User: The target is the Type I restriction modification DNA specificity domain-containing protein from Eubacteriales.

Target sequence: MIRKLKEIAEIRFCLAQRVISNQKYKVLTPIKLLENNVIDGFVYDDRIRANDDTKVCNGDIIVKRISPAFVNYIDKIENNIYASGNLIIISAISVEPKYLAYILNNEIPKITQSLSGAKIPAIGRSDLEEIQIPILPIEKQRAIGDLWQKSIEVYKLKRRLDELELVKTKNLLSKAINGGK

Starting binder: DNEELAEVILARLERLMFFFYVLELFADDDDDDDDDDDDESEEIRKFLKERFEDIKELYDEVKDNKEDMTYEEIERFQKEVSPFVDELQEFLS

Here is the predicted structure of the unmutated complex.
Amino acid sequence: MIRKLKEIAEIRFCLAQRVISNQKYKVLTPIKLLENNVIDGFVYDDRIRANDDTKVCNGDIIVKRISPAFVNYIDKIENNIYASGNLIIISAISVEPKYLAYILNNEIPKITQSLSGAKIPAIGRSDLEEIQIPILPIEKQRAIGDLWQKSIEVYKLKRRLDELELVKTKNLLSKAINGGK
Amino acid sequence: DNEELAEVILARLERLMFFFYVLELFADDDDDDDDDDDDESEEIRKFLKERFEDIKELYDEVKDNKEDMTYEEIERFQKEVSPFVDELQEFLS
Repeated sequence: MIRKLKEIAEIRFCLAQRVISNQKYKVLTPIKLLENNVIDGFVYDDRIRANDDTKVCNGDIIVKRISPAFVNYIDKIENNIYASGNLIIISAISVEPKYLAYILNNEIPKITQSLSGAKIPAIGRSDLEEIQIPILPIEKQRAIGDLWQKSIEVYKLKRRLDELELVKTKNLLSKAINGGK
Repeated sequence: DNEELAEVILARLERLMFFFYVLELFADDDDDDDDDDDDESEEIRKFLKERFEDIKELYDEVKDNKEDMTYEEIERFQKEVSPFVDELQEFLS
């Protein structure tokens, strides 16, 4: 069975409408959002609309809509984090959220390829709403979603180990040069 | 530092467990074919279940000992993971 994304999930565009507030909020911005479920911090901003339409919660999917576009799954996030403009929040309703994140990871690059005629291609609402999602039995959805998220975790751990080994080599060479005085 | 290497082994084993489980779930779809006296399908499901359990046993051993593992033990466990990866690649080819 196939469903459109709009039928099985809530799609929230975080408008870049500036609303001055007496209070600064923690904001997830595109600059801090990195591929493979990485968030590199938050920005305090008093010019964001902090409400239910922009609130980021556990289980949400975040789409960076300006190229290079990508899809992150939010497994756990602290309370009261809000998304800035150019981010899209997708909340699964009748589909397993990790499974949906996997499907969207496959579909989002296809959308940006079809937008290649623009200087700065950006994903719009109709682009997302028309995405077709295969609805598998729930146990298969959970299994696929879990495998995808674990695969991302393994990728990140291996990359971290490679980075540490490079630093170790760099330090050993530096020590050899300085100790050889 | 040995504990970090043990955590990588645990993550790799867990991914393999998930992978064999996914394969088992999709292997069950073949049970509803028009001709269901296919012993080859049953052998495939048995193989997938046995590998899941073998990997889980190794996972539990590493998890229980990760804080006390020597480098030599870590190398042994890394070598024990490779046959499961090789089998998975062959199964998928």

Model: All structures and binding outcomes here are computed predictions, not measurements.

User: What does E4P do in the binder's first helix?

Model: The modelled interaction stays about the same. Binder Glu4 forms a salt bridge with target Arg160, whereas proline finds no steady partner, and binder Val8 also loses contact with target Leu161. The salt bridge seems dispensable, but the starting design stays.

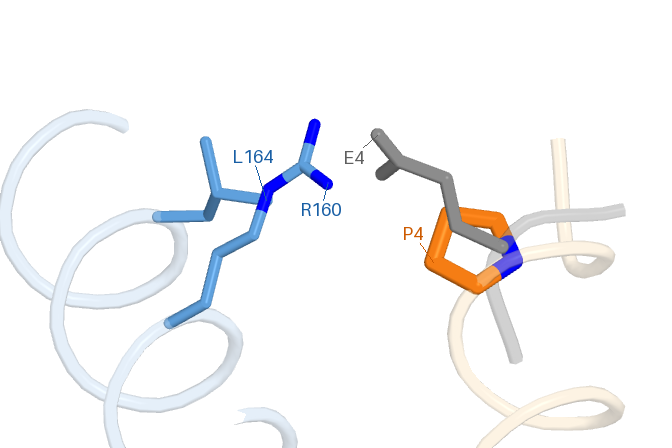
E4P near target Arg160 and Leu164, with the old side chain gray, the new one orange and target residues blue. Dashes in these pictures mark polar contacts in a single prediction; the text goes by what most predictions agree on, which may be fewer bonds.

User: And E14L, further along that helix?

Model: It weakens the modelled interaction and is dropped. Binder Glu14 lies against target Lys150 and pairs with its positive charge, which leucine cannot do. The variant has no reliable predicted placement, so the lost pairing is only a likely cause.

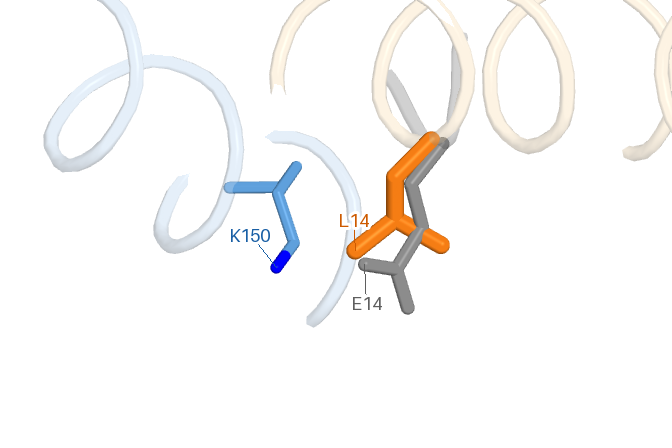
E14L beside target Lys150, with the variant laid onto the earlier design's pose.

User: How does F19L fare?

Model: There is little change in the modelled interaction. Binder Phe19 rests against target Leu147, and leucine does too, suggesting that this hydrophobic contact does not need an aromatic ring. Phe19 stays.

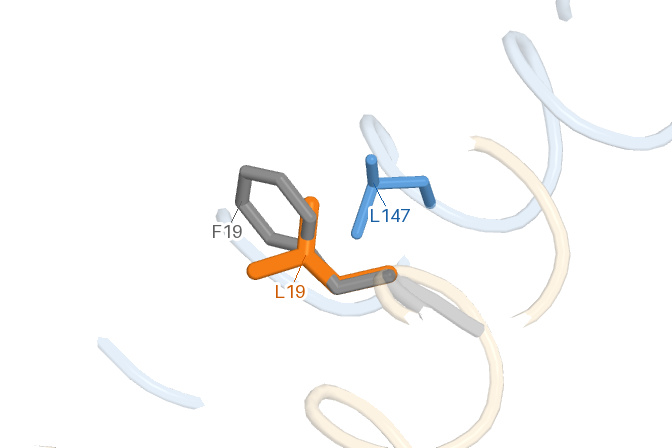
F19L beside target Leu147.

User: What about A11I?

Model: The modelled interaction gets weaker, so alanine remains. Binder Ala11 only grazes target Lys150, Val154 and Leu157. A bulky, branched isoleucine may crowd the helices apart, though the variant's position is too uncertain to confirm that.

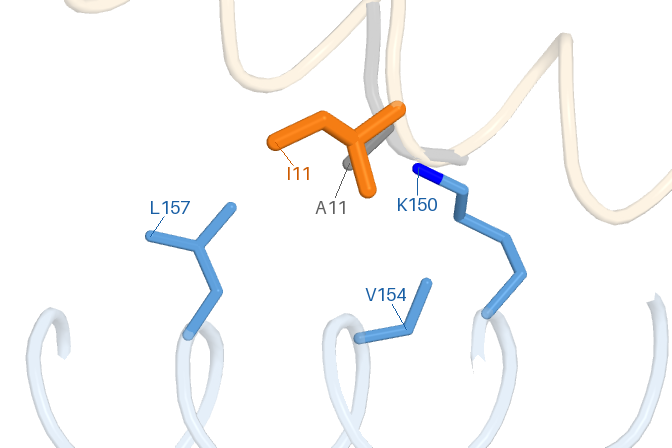
A11I with target Lys150, Val154 and Leu157.

User: What happens with Y21H?

Model: The modelled interaction gets stronger, making this the best design so far. Binder Tyr21 sits against target Ala143, while the smaller histidine just brushes it. Reduced contact does not explain the gain, but a large ring appears unnecessary here.

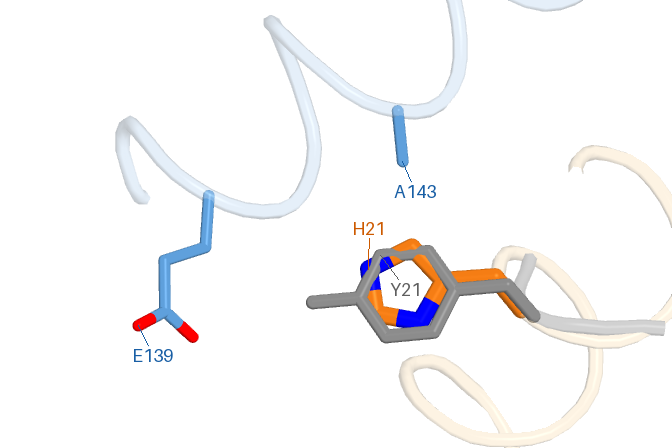
Y21H near target Glu139 and Ala143.

User: And P83G, in the binder's third helix?

Model: This strengthens the modelled interaction and is carried forward with Y21H. Neither proline nor glycine makes steady contact with the target. Proline disrupts helical hydrogen bonding, so removing it might let the binder settle differently, although glycine is a poor helix former too.

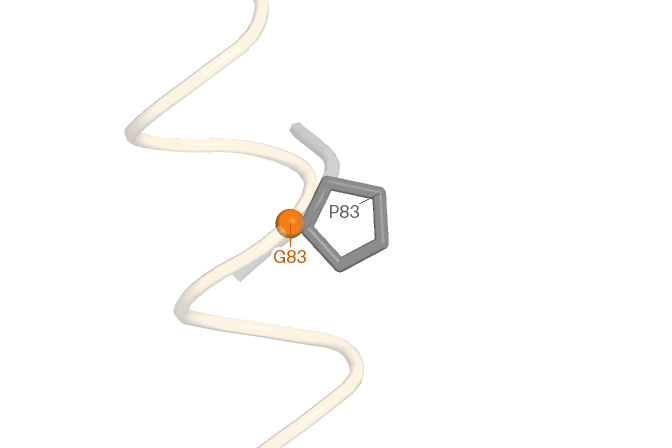
P83G, with no target residue close enough to be drawn.

User: Back in the first helix, what does D28R do?

Model: It leaves the modelled interaction essentially unchanged and is not kept. Binder Asp28 has no steady partner, while arginine forms a salt bridge with target Glu139. Exposed charge pairs often add little, because water already solvates both partners well, and that may apply here.

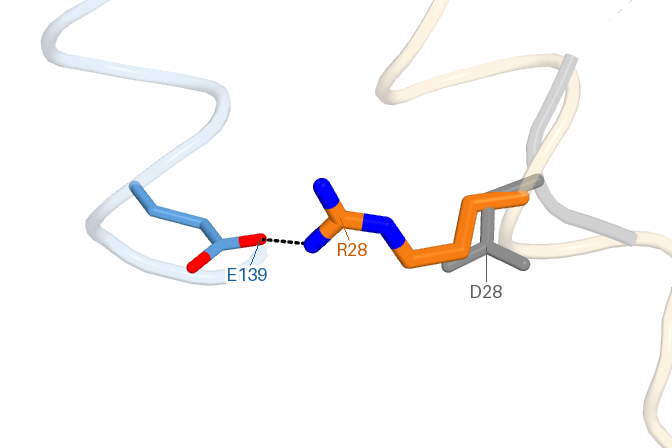
D28R beside target Glu139.

User: What comes of F18E?

Model: A far weaker modelled interaction, so Phe18 stays. This binder ring lies across target Asp146, Leu147 and Lys150. Glutamate probably sacrifices that broad nonpolar contact and brings negative charge close to Asp146, but the variant has no dependable pose to check.

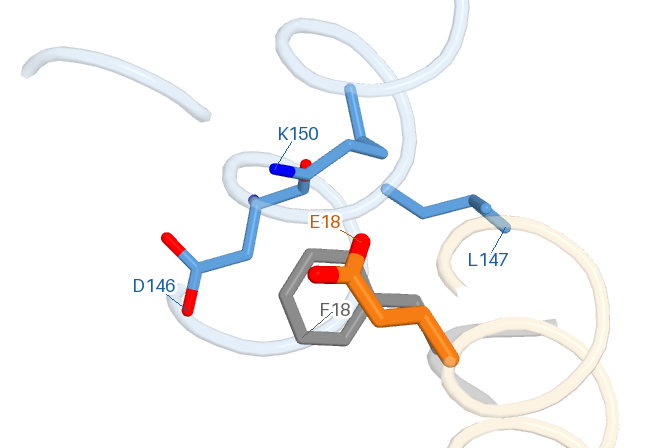
F18E with target Asp146, Leu147 and Lys150.

User: How about V8Y?

Model: The modelled interaction grows stronger, and V8Y joins the best design so far. Binder Val8 reaches only target Leu161, whereas tyrosine spreads over Leu157, Lys158 and Leu161. Its ring plausibly covers more of the nonpolar surface offered by the leucines and the lysine's carbon chain. Binder Arg12 also no longer sits near the like charge of target Lys158, which may help.

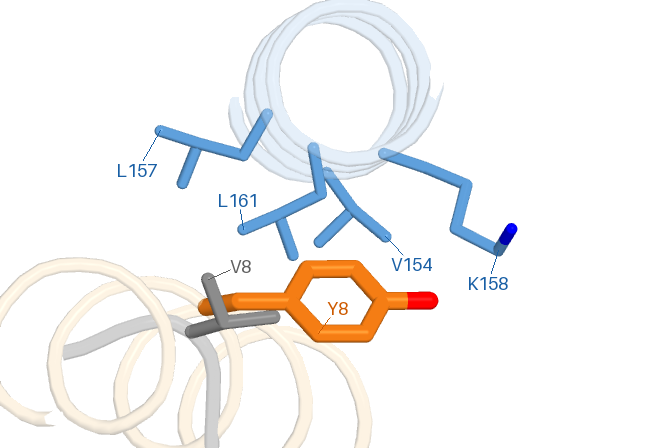
V8Y with target Val154, Leu157, Lys158 and Leu161.

User: What if L5F and F26H come together?

Model: Together they weaken the modelled interaction, and neither is kept. At binder position 5, phenylalanine preserves leucine's contact with target Leu161. At position 26, histidine loses phenylalanine's packing against target Lys140 and Ile144. That loss is the more obvious suspect, but neither mutation is tested alone.

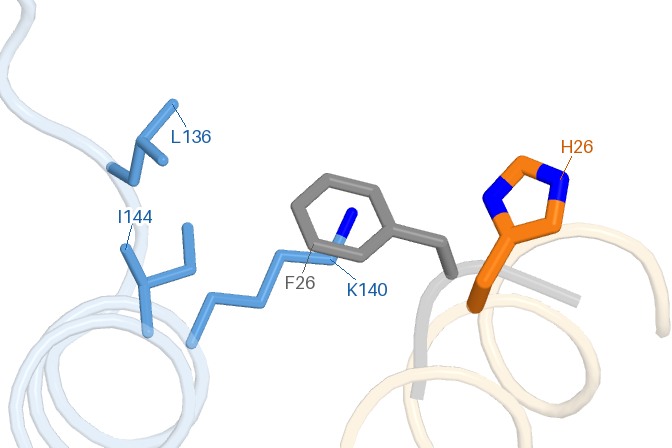
F26H near target Leu136, Lys140 and Ile144.

User: What is the effect of E14K?

Model: The modelled interaction becomes much weaker, and Glu14 is retained. The mutation replaces the binder's negative partner for target Lys150 with a positive charge, and the variant cannot be placed with confidence. Alongside E14L, this suggests that removing the attraction is costly and introducing repulsion costlier still.

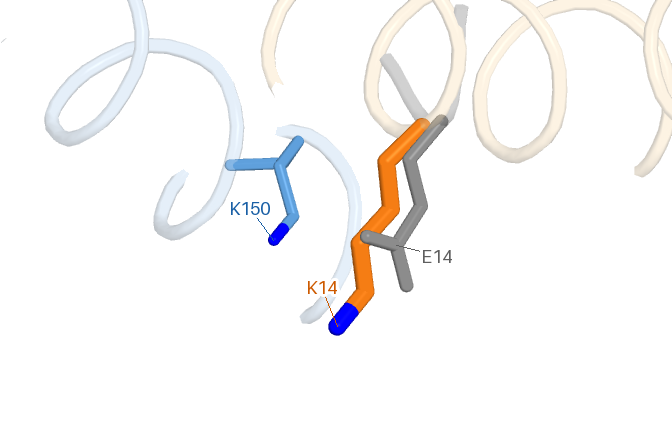
E14K beside target Lys150, with the variant laid onto the earlier design's pose.

User: And E7Y with F26D?

Model: The pair gives a weaker modelled interaction and is set aside. Binder residue 7 only skims target Leu157, whether glutamate or tyrosine. Asp26 gains a salt bridge with target Lys140 but gives up the ring's packing on Lys140 and Ile144, while binder Val22 shifts from target Leu147 to Ile144. Both variants that replace Phe26 lose ground, hinting that nonpolar bulk matters there, though each carries another mutation.

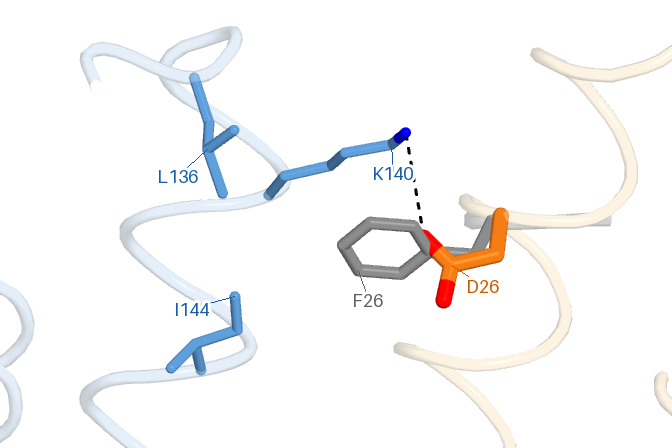
F26D near target Leu136, Lys140 and Ile144.

User: What about E4P combined with Y59R?

Model: The modelled interaction strengthens, and both enter the best design so far. Binder Pro4 gives up glutamate's salt bridge with target Arg160 and this time nestles against target Leu164. Proline is generally tolerated near the start of a helix. Position 59, in the binder's second helix, has no steady target contact before or after. E4P alone made little difference in the starting design, so the gain could reflect Y59R, the mutations adopted since, or their combination.

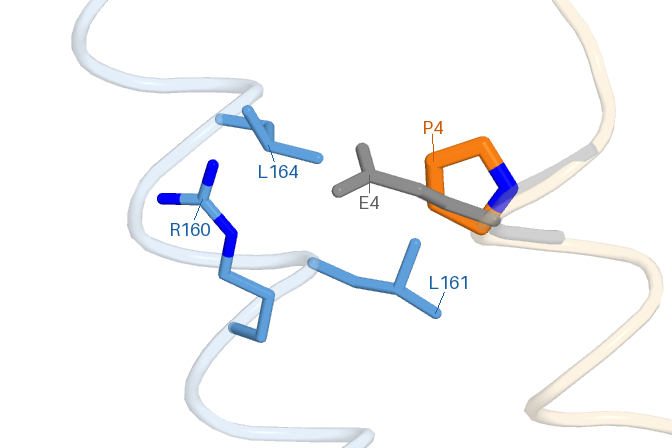
E4P with target Arg160, Leu161 and Leu164.

User: How does F52Y do, also in the second helix?

Model: The modelled interaction holds about level, so Phe52 stays. Neither ring at this binder position engages the target steadily, and the added hydroxyl finds no partner there.

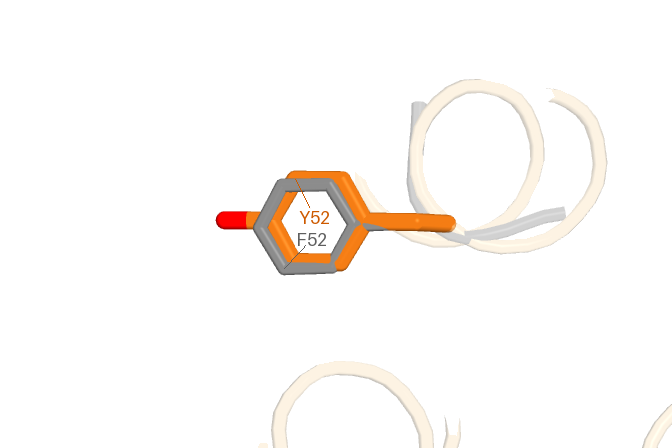
F52Y, with no target residue close enough to be drawn.

User: And D28R on the current design?

Model: Again the modelled interaction hardly moves, and the mutation is left out. Binder Arg28 pairs with target Glu139 where aspartate had no steady contact, yet that salt bridge brings no clear predicted benefit in either background.

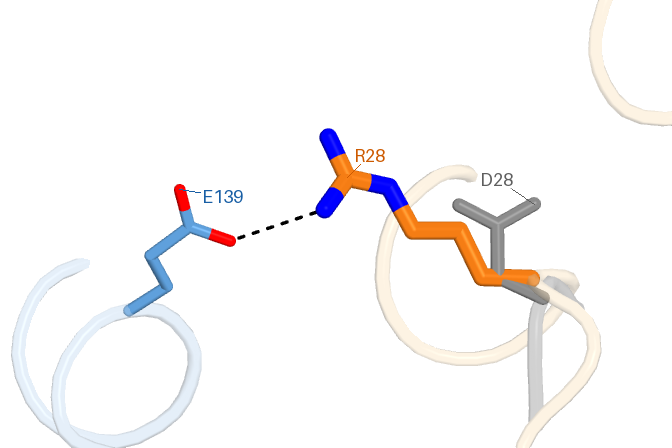
D28R beside target Glu139.

User: Which design is best overall?

Model: The one carrying E4P, V8Y, Y21H, Y59R and P83G. Its modelled interaction is far stronger than the starting design's, and its interface is predicted with confidence.

Final sequence: DNEPLAEYILARLERLMFFFHVLELFADDDDDDDDDDDDESEEIRKFLKERFEDIKELRDEVKDNKEDMTYEEIERFQKEVSGFVDELQEFLS

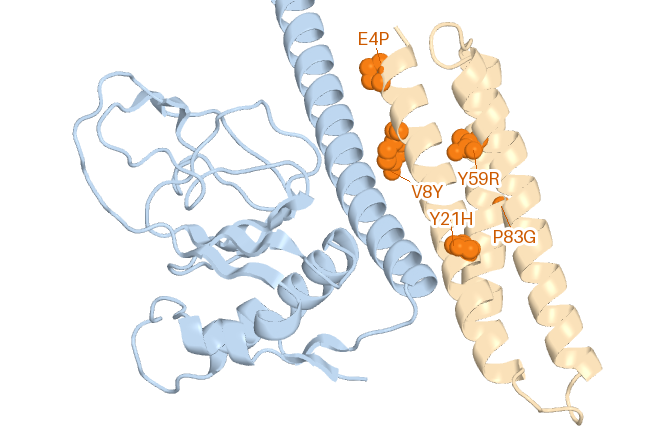
The final complex, with the target pale blue, the binder pale orange and side chains that differ from the start shown as orange spheres.

User: What does this target want from a binder?

Model: The predictions favor a helix laid along the target's helical face from Lys140 to Leu164. The best-supported binder features are an acidic residue at 14 for target Lys150, a large hydrophobic residue at 18 across target Asp146, Leu147 and Lys150, and an aromatic ring at 8 over target Leu157, Lys158 and Leu161. Position 19 accepts leucine or phenylalanine, and 26 probably needs nonpolar bulk against target Ile144.

Binder Pro4, Leu5, Arg15, Val22 and Leu25 supply further packing, and Asp29 pairs with target Lys140, though their separate contributions are unresolved. Histidine is favored over tyrosine at binder position 21, and glycine over proline at 83, for reasons the contacts leave open.

The predictions argue against isoleucine's bulk at binder position 11, losing or reversing the charge at 14, and putting an acid at 18. They also give no support for trading hydrophobic packing for a salt bridge, or for expecting much from a new one at the edge of the interface.